# Fitting a minibinder to a bacterial gamma carbonic anhydrase family protein

The surface covered by this 74-residue minibinder, on a bacterial gamma carbonic anhydrase family protein, combined a hydrophobic helical patch, polar loops, an arginine-rich helix and the C-terminal tail. Every structure and binding outcome here was computed, and nothing was tested at the bench.

Target sequence: MILDNGELSPKIDATARIAPNAVVSGDVTIGPRVSVGFGAVIVAESGPVKIGGNTVIMENTVLRGVRSSPLTIADNVLVGPRAYLSGCRIGPEVFLATGASVFNGAEISKRCEVRINGTVHIRTRLPAGSTVPIGWVAVGDPAKILPPDRHDEIWDVQKDLDFPGFVFGVGRPENGQSIMPEVMPRYAASLRRRHAADTGKGKRRNGPIKE

Starting binder: GPLTPFDRALIRNRDLRRELIALFAEFMAATDITDEYEAWDVFLDDPAVEALYDEFDDLQFDLMQTMPNYGGLR

Binder helices 1 and 3 met the patch around target F163 and F166 to F168, while helix 2 lay against the target's tail at G207 to I209. Each step made several replacements in the incumbent, the best binder so far, so no outcome can be assigned to one replacement alone.

## Step 1: L44->S, M67->S, Y70->F

Binder L44 touched target R204, M67 lay against target F163 and Y187, and Y70 met target I122, L161 and F163. The variant ranked lower, and the starting design stayed. S44 still reached R204 and F70 added target V167, but S67 traded Y187 for target F168. Serine probably filled this aromatic pocket less well than methionine.

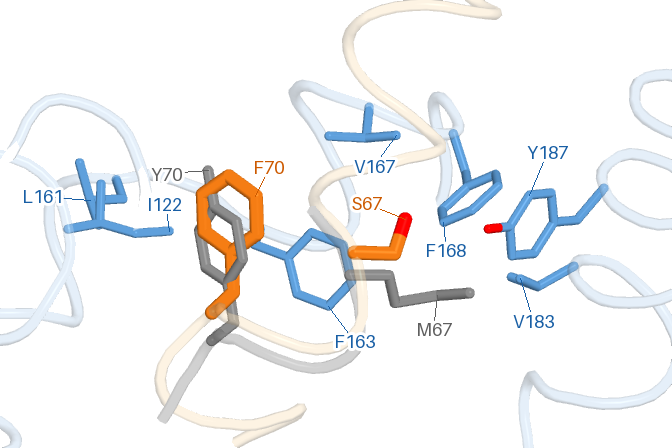
Y70->F and M67->S near target I122, F163 and Y187, with old side chains gray, new ones orange and target residues blue. Each close-up shows one of several predicted models, with close polar atoms joined by dashes; the text follows the consensus of the predictions, so the two can differ.

## Step 2: P5->E, N13->V, G71->Y

Binder P5 grazed target S68, N13 hydrogen-bonded to the backbone of target F166 and V167, and G71 hardly reached target H121 and W155. These replacements were predicted to strengthen binding, and all were carried forward. Y71 settled against target I154, W155 and Q158 and hydrogen-bonded to the target's H151 backbone. Since E5 and V13 made only glancing contact, the new aromatic anchor was the likeliest contributor.

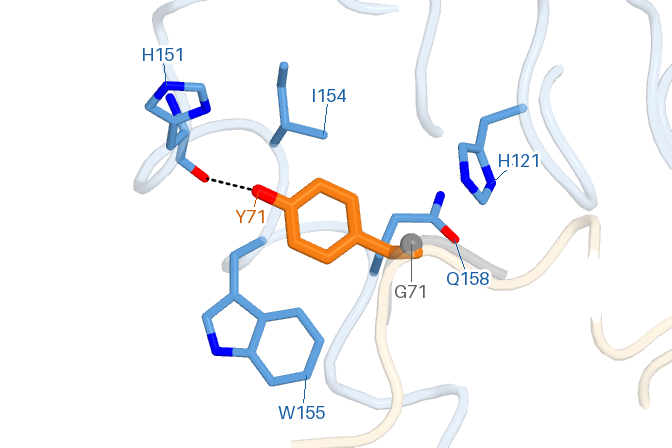
G71->Y beside target H151, I154, W155 and Q158.

## Step 3: I21->R, W40->F, T66->I

Binder I21 touched target I209 and E211, W40 covered target G207 to I209 and bonded to the tail's backbone, and T66 met target N104. The ranking was essentially unchanged, so the incumbent stayed. F40, lacking the indole NH, lost those hydrogen bonds, but R21 bonded to the I209 backbone and I66 added target F163. Gains and losses may have cancelled.

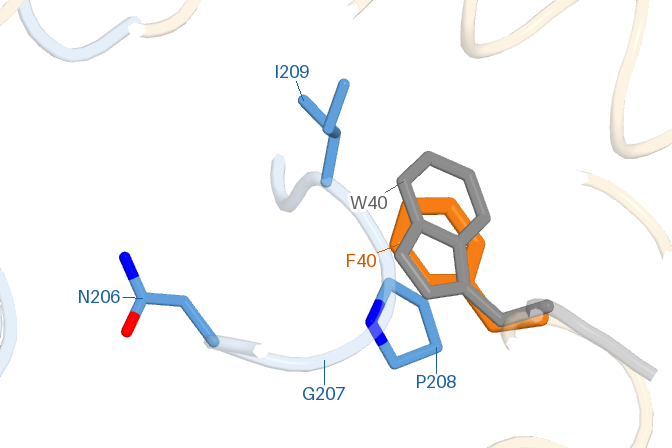
W40->F against target N206 to I209.

## Step 4: Q60->Y, N69->S

Binder Q60 hydrogen-bonded to the target's V167 backbone, while N69 touched target Y84 and F103 and bonded to N104. The result was expected to be a much weaker binder. Y60 pressed against target V167, F168, R186 and Y187, bonding to the V183 backbone instead, and S69 lost Y84. The ring may have crowded one site while serine underfilled the other.

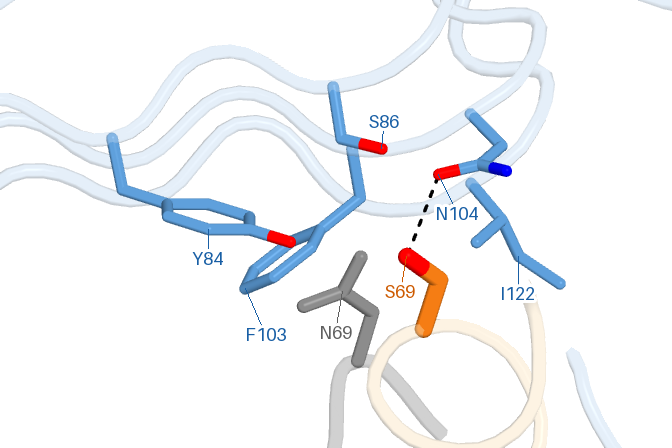
N69->S near target Y84, F103 and N104.

## Step 5: R17->Y, Y37->N, T66->A

Binder R17 bonded to the backbone of target G165 and F166, Y37 rested on target G207 and P208, and T66 touched target N104. This set was expected to reduce affinity and was dropped. Y17 bonded to the target's K210 backbone instead, N37 only brushed P208, and A66 retained N104. Losing arginine's hydrogen bonds and the ring over the tail plausibly contributed.

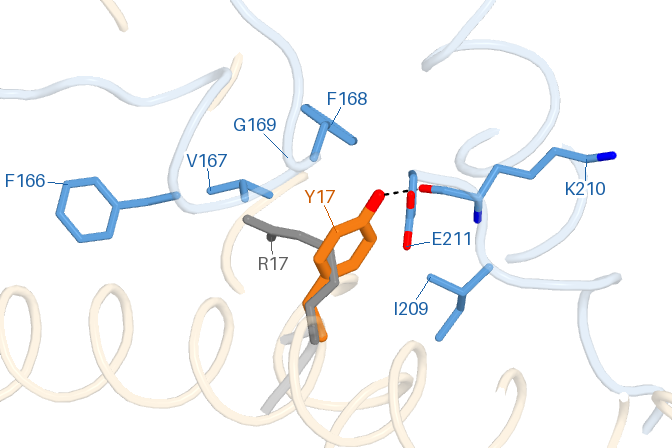
R17->Y among target F166, G169, I209 and K210.

## Step 6: F6->Y, Y70->H

Binder F6 contacted target N104, I122 and R123, while Y70 touched target L161, F163 and P164 and bonded to R172. The pair ranked higher and became the incumbent. Y6 exchanged R123 for target S69 and made a backbone-to-backbone hydrogen bond with target S68. H70 sat against I122 and F163, and the backbone of binder G72 took up R172. Both bonds had existed in the starting design, suggesting better seating rather than new side-chain chemistry.

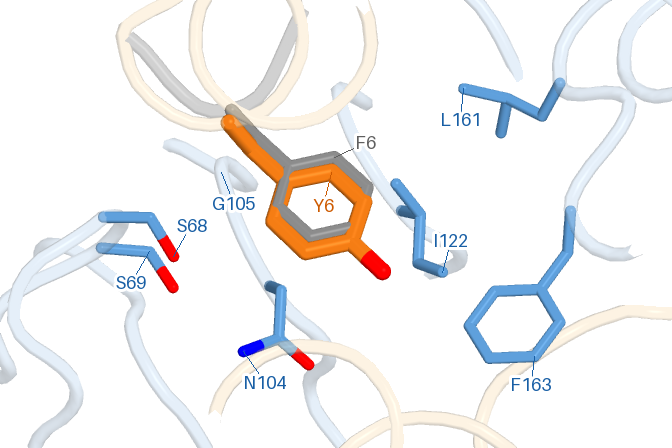
F6->Y beside target S68, S69, N104 and I122.

## Step 7: D7->W, L10->Y, Y37->I

Binder D7 formed a salt bridge with target R123, L10 touched target F166, and Y37 covered target G207 and P208. Binding was predicted to weaken sharply. W7 and Y10 both reached target L161 and F166, but the salt bridge vanished and I37 made no lasting contact. Extra aromatic surface apparently could not repay the lost charge pair and tail contacts.

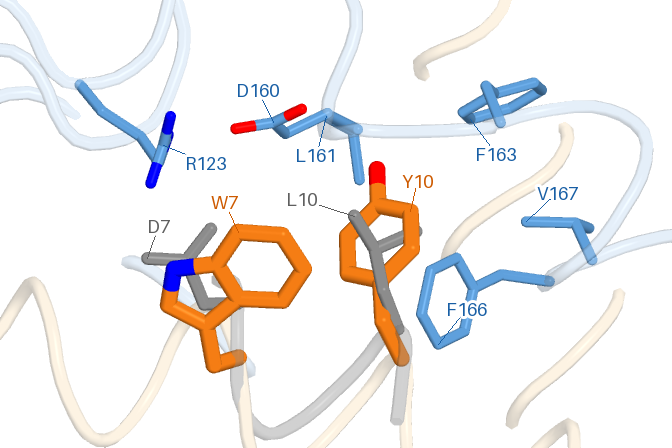
L10->Y and D7->W near target R123, L161 and F166.

## Step 8: M67->F, L73->M

Binder M67 lay against target F163 and Y187, and L73 against target I179. The variant ranked far lower. F67 left Y187 for target M180 and V183, M73 added target P164, and binder Q65 lost its hydrogen bond to Y187. A rigid ring may have fitted poorly where flexible methionine could adapt, although M73 could share the blame.

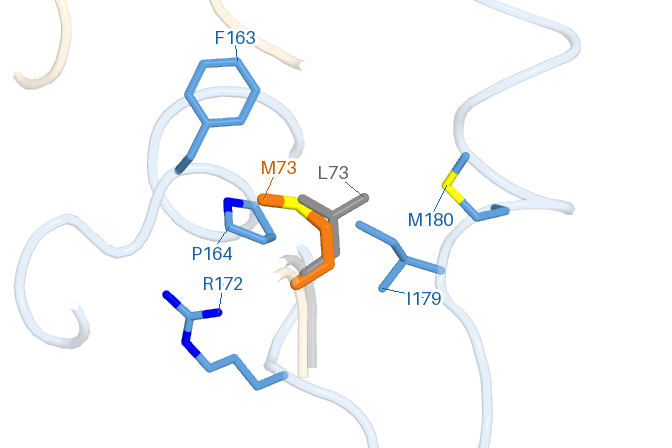
L73->M near target F163, P164 and I179.

## Step 9: D41->Q, N69->W

Binder D41 had no consistent partner, whereas N69 touched target Y84 and F103 and bonded to N104. Together the replacements were expected to reduce affinity greatly. Q41 gained hydrogen bonds with target R204 and N206, but W69 abandoned asparagine's partners for target I122 and L161. With step 4, this suggested a site suited to a medium-sized polar side chain.

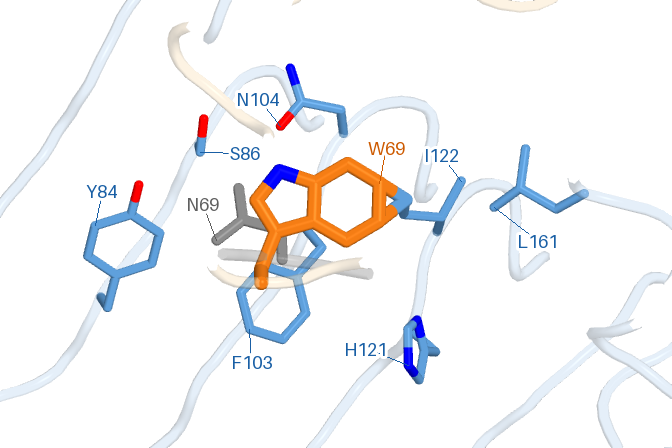
N69->W among target Y84, F103, N104, I122 and L161.

## Step 10: Y53->V, F61->Y, L73->M

Binder Y53 touched target I209, F61 lay along target S190, L191 and R194, and L73 met target I179. This design ranked lower than the incumbent. V53 contacted target K203 instead, Y61 lost S190, and M73 added target P164 and V183. Binder R17 also lost I209, so poorer burial of that hydrophobic tail residue was a plausible cost.

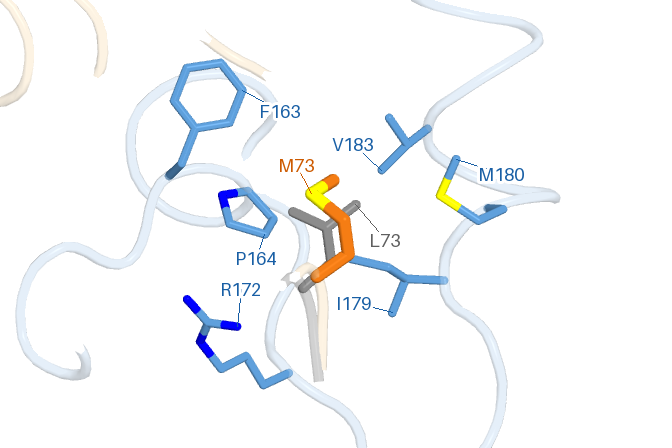
L73->M beside target P164, I179 and V183.

## Step 11: V13->F, E36->D, T66->S

Binder V13 skimmed target F166 and V167, E36 touched target P208 and paired with K210, and T66 met target N104. A much weaker binder was predicted. F13 now lay against F166 and V167 and S66 kept N104, but the shorter D36 lost the salt bridge. That loss may have mattered, though the contacts did not clearly explain so large a drop.

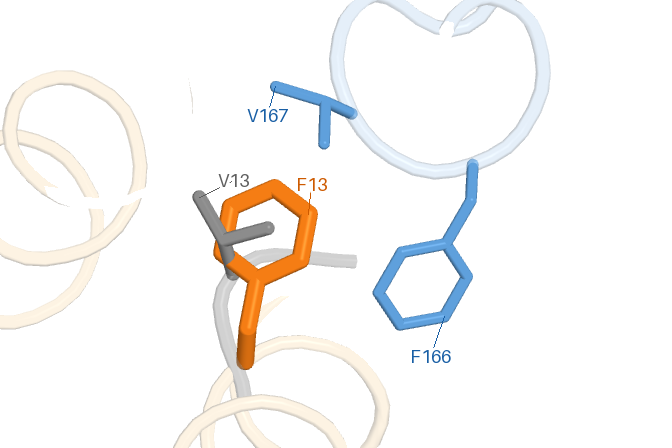
V13->F next to target F166 and V167.

## Step 12: P2->L, L44->F

Binder P2 brushed target D141, and L44 touched target R205. The variant ranked about level with the incumbent and was not kept. L2 found no stable partner and F44 retained R205, suggesting that both positions were fairly peripheral.

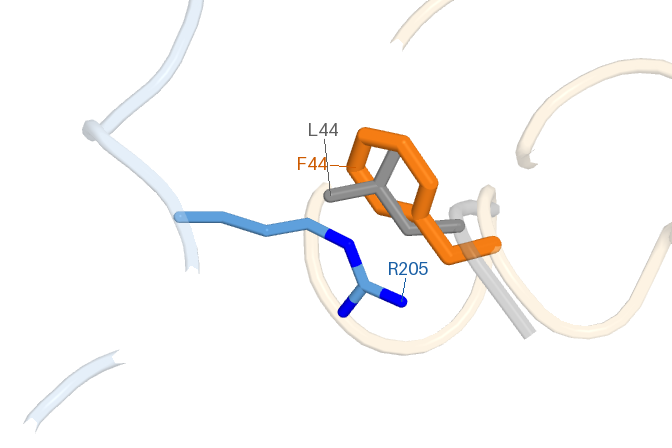
L44->F beside target R205.

## Step 13: H70->R, Y71->F

Binder H70 touched target I122 and F163, while Y71 rested on target I154 and W155 and bonded to the H151 backbone. The pair was predicted to weaken binding substantially. R70 left I122 and bonded to the target's L161 backbone, and F71 merely grazed target P164. The tyrosine hydroxyl may have held the ring in place, or arginine may have pulled the loop away.

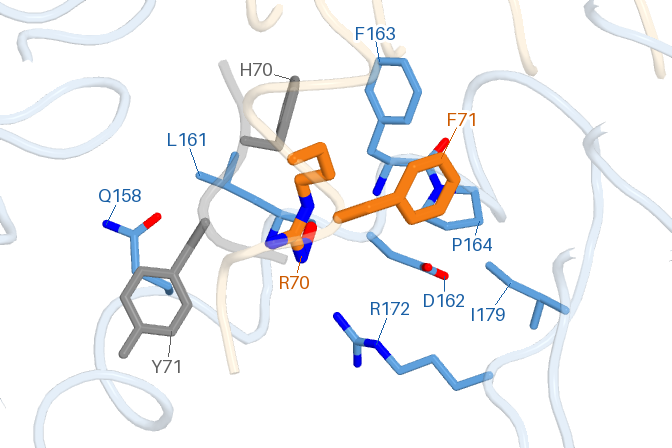
Y71->F and H70->R near target L161, F163 and P164, with the old binder overlaid on the new pose.

## Step 14: D57->Y, Q65->L, L73->I

Binder D57 formed salt bridges with target R193 and R194, Q65 hydrogen-bonded to target Y187, and L73 touched target I179. The combination ranked far lower. Y57 turned to target D198 and K203, L65 met target R64 and V66, and I73 kept I179. Binder D58 also lost its bridge to R194. Stripping polar partners from this basic helix was the probable cost.

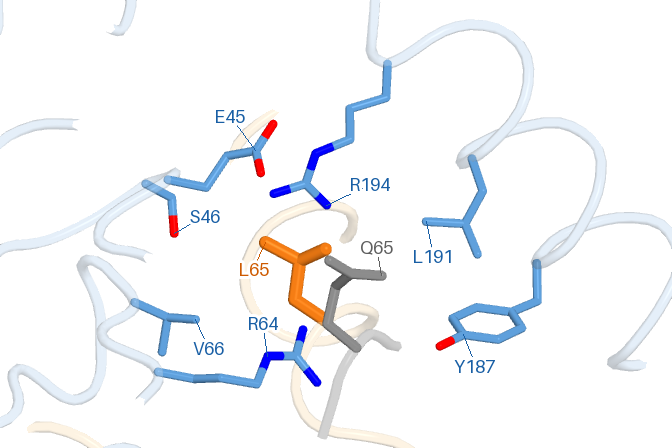
Q65->L among target R64, V66 and Y187.

## Step 15: E5->W, D7->Y, M64->K

Binder E5 lightly touched target R67, S68 and P70, D7 paired with target R123, and M64 nestled against target F168 and Y187. This variant was expected to be a far weaker binder. It could not be placed reliably on the target, so its contacts were unknown. Burying lysine among aromatic rings and removing the aspartate's charge were both possible causes.

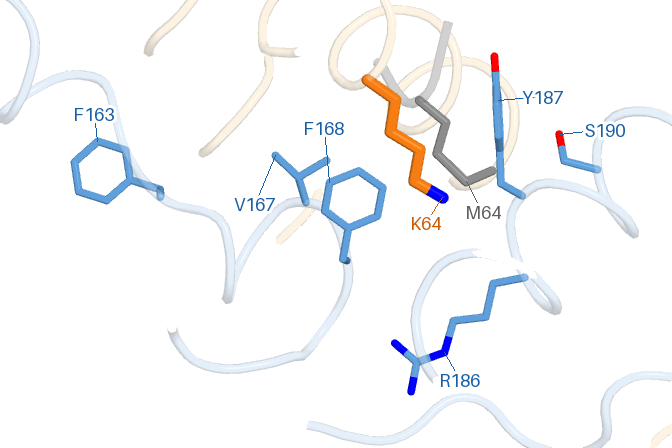
M64->K near target F168, R186 and Y187.

## The resulting design

The incumbent from step 6 was the best overall, carrying P5->E, F6->Y, N13->V, Y70->H and G71->Y. It ranked far higher than the start, and its interface was predicted with confidence.

Final binder: GPLTEYDRALIRVRDLRRELIALFAEFMAATDITDEYEAWDVFLDDPAVEALYDEFDDLQFDLMQTMPNHYGLR

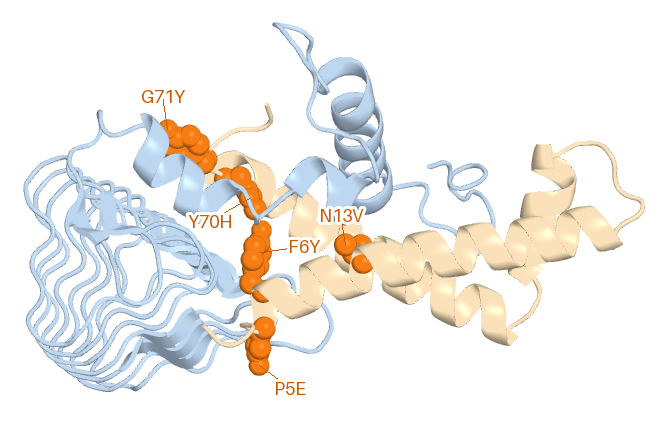
The whole final complex, with the target pale blue, the binder pale orange and side chains that differ from the start as orange spheres.

## What this target wants from a binder

The predictions favored tyrosine at binder position 71, offering a ring to target I154 and W155 and a hydrogen bond to H151, alongside binder Y6 and H70. They also favored flexible, nonpolar binder M64 and M67 against target F163, F168 and Y187, with binder L73 on target I179.

Around that core, the preferred designs kept amides at binder Q60, Q65 and N69 for hydrogen bonds to target V167, Y187 and N104, respectively. Binder acids matched the target's positive charges: D7 with R123, E36 with K210, and D57 and D58 with the R193 and R194 pair. Aromatic binder Y37, W40 and Y53 covered the target's tail.

Variants that removed those salt bridges, shrank binder Y37 or Y53, resized N69 or put polar side chains at 64 or 67 ranked lower, always in company with other replacements. The predictions also argued against adding bulky rings at the expense of existing polar partners, even when the rings made new contacts.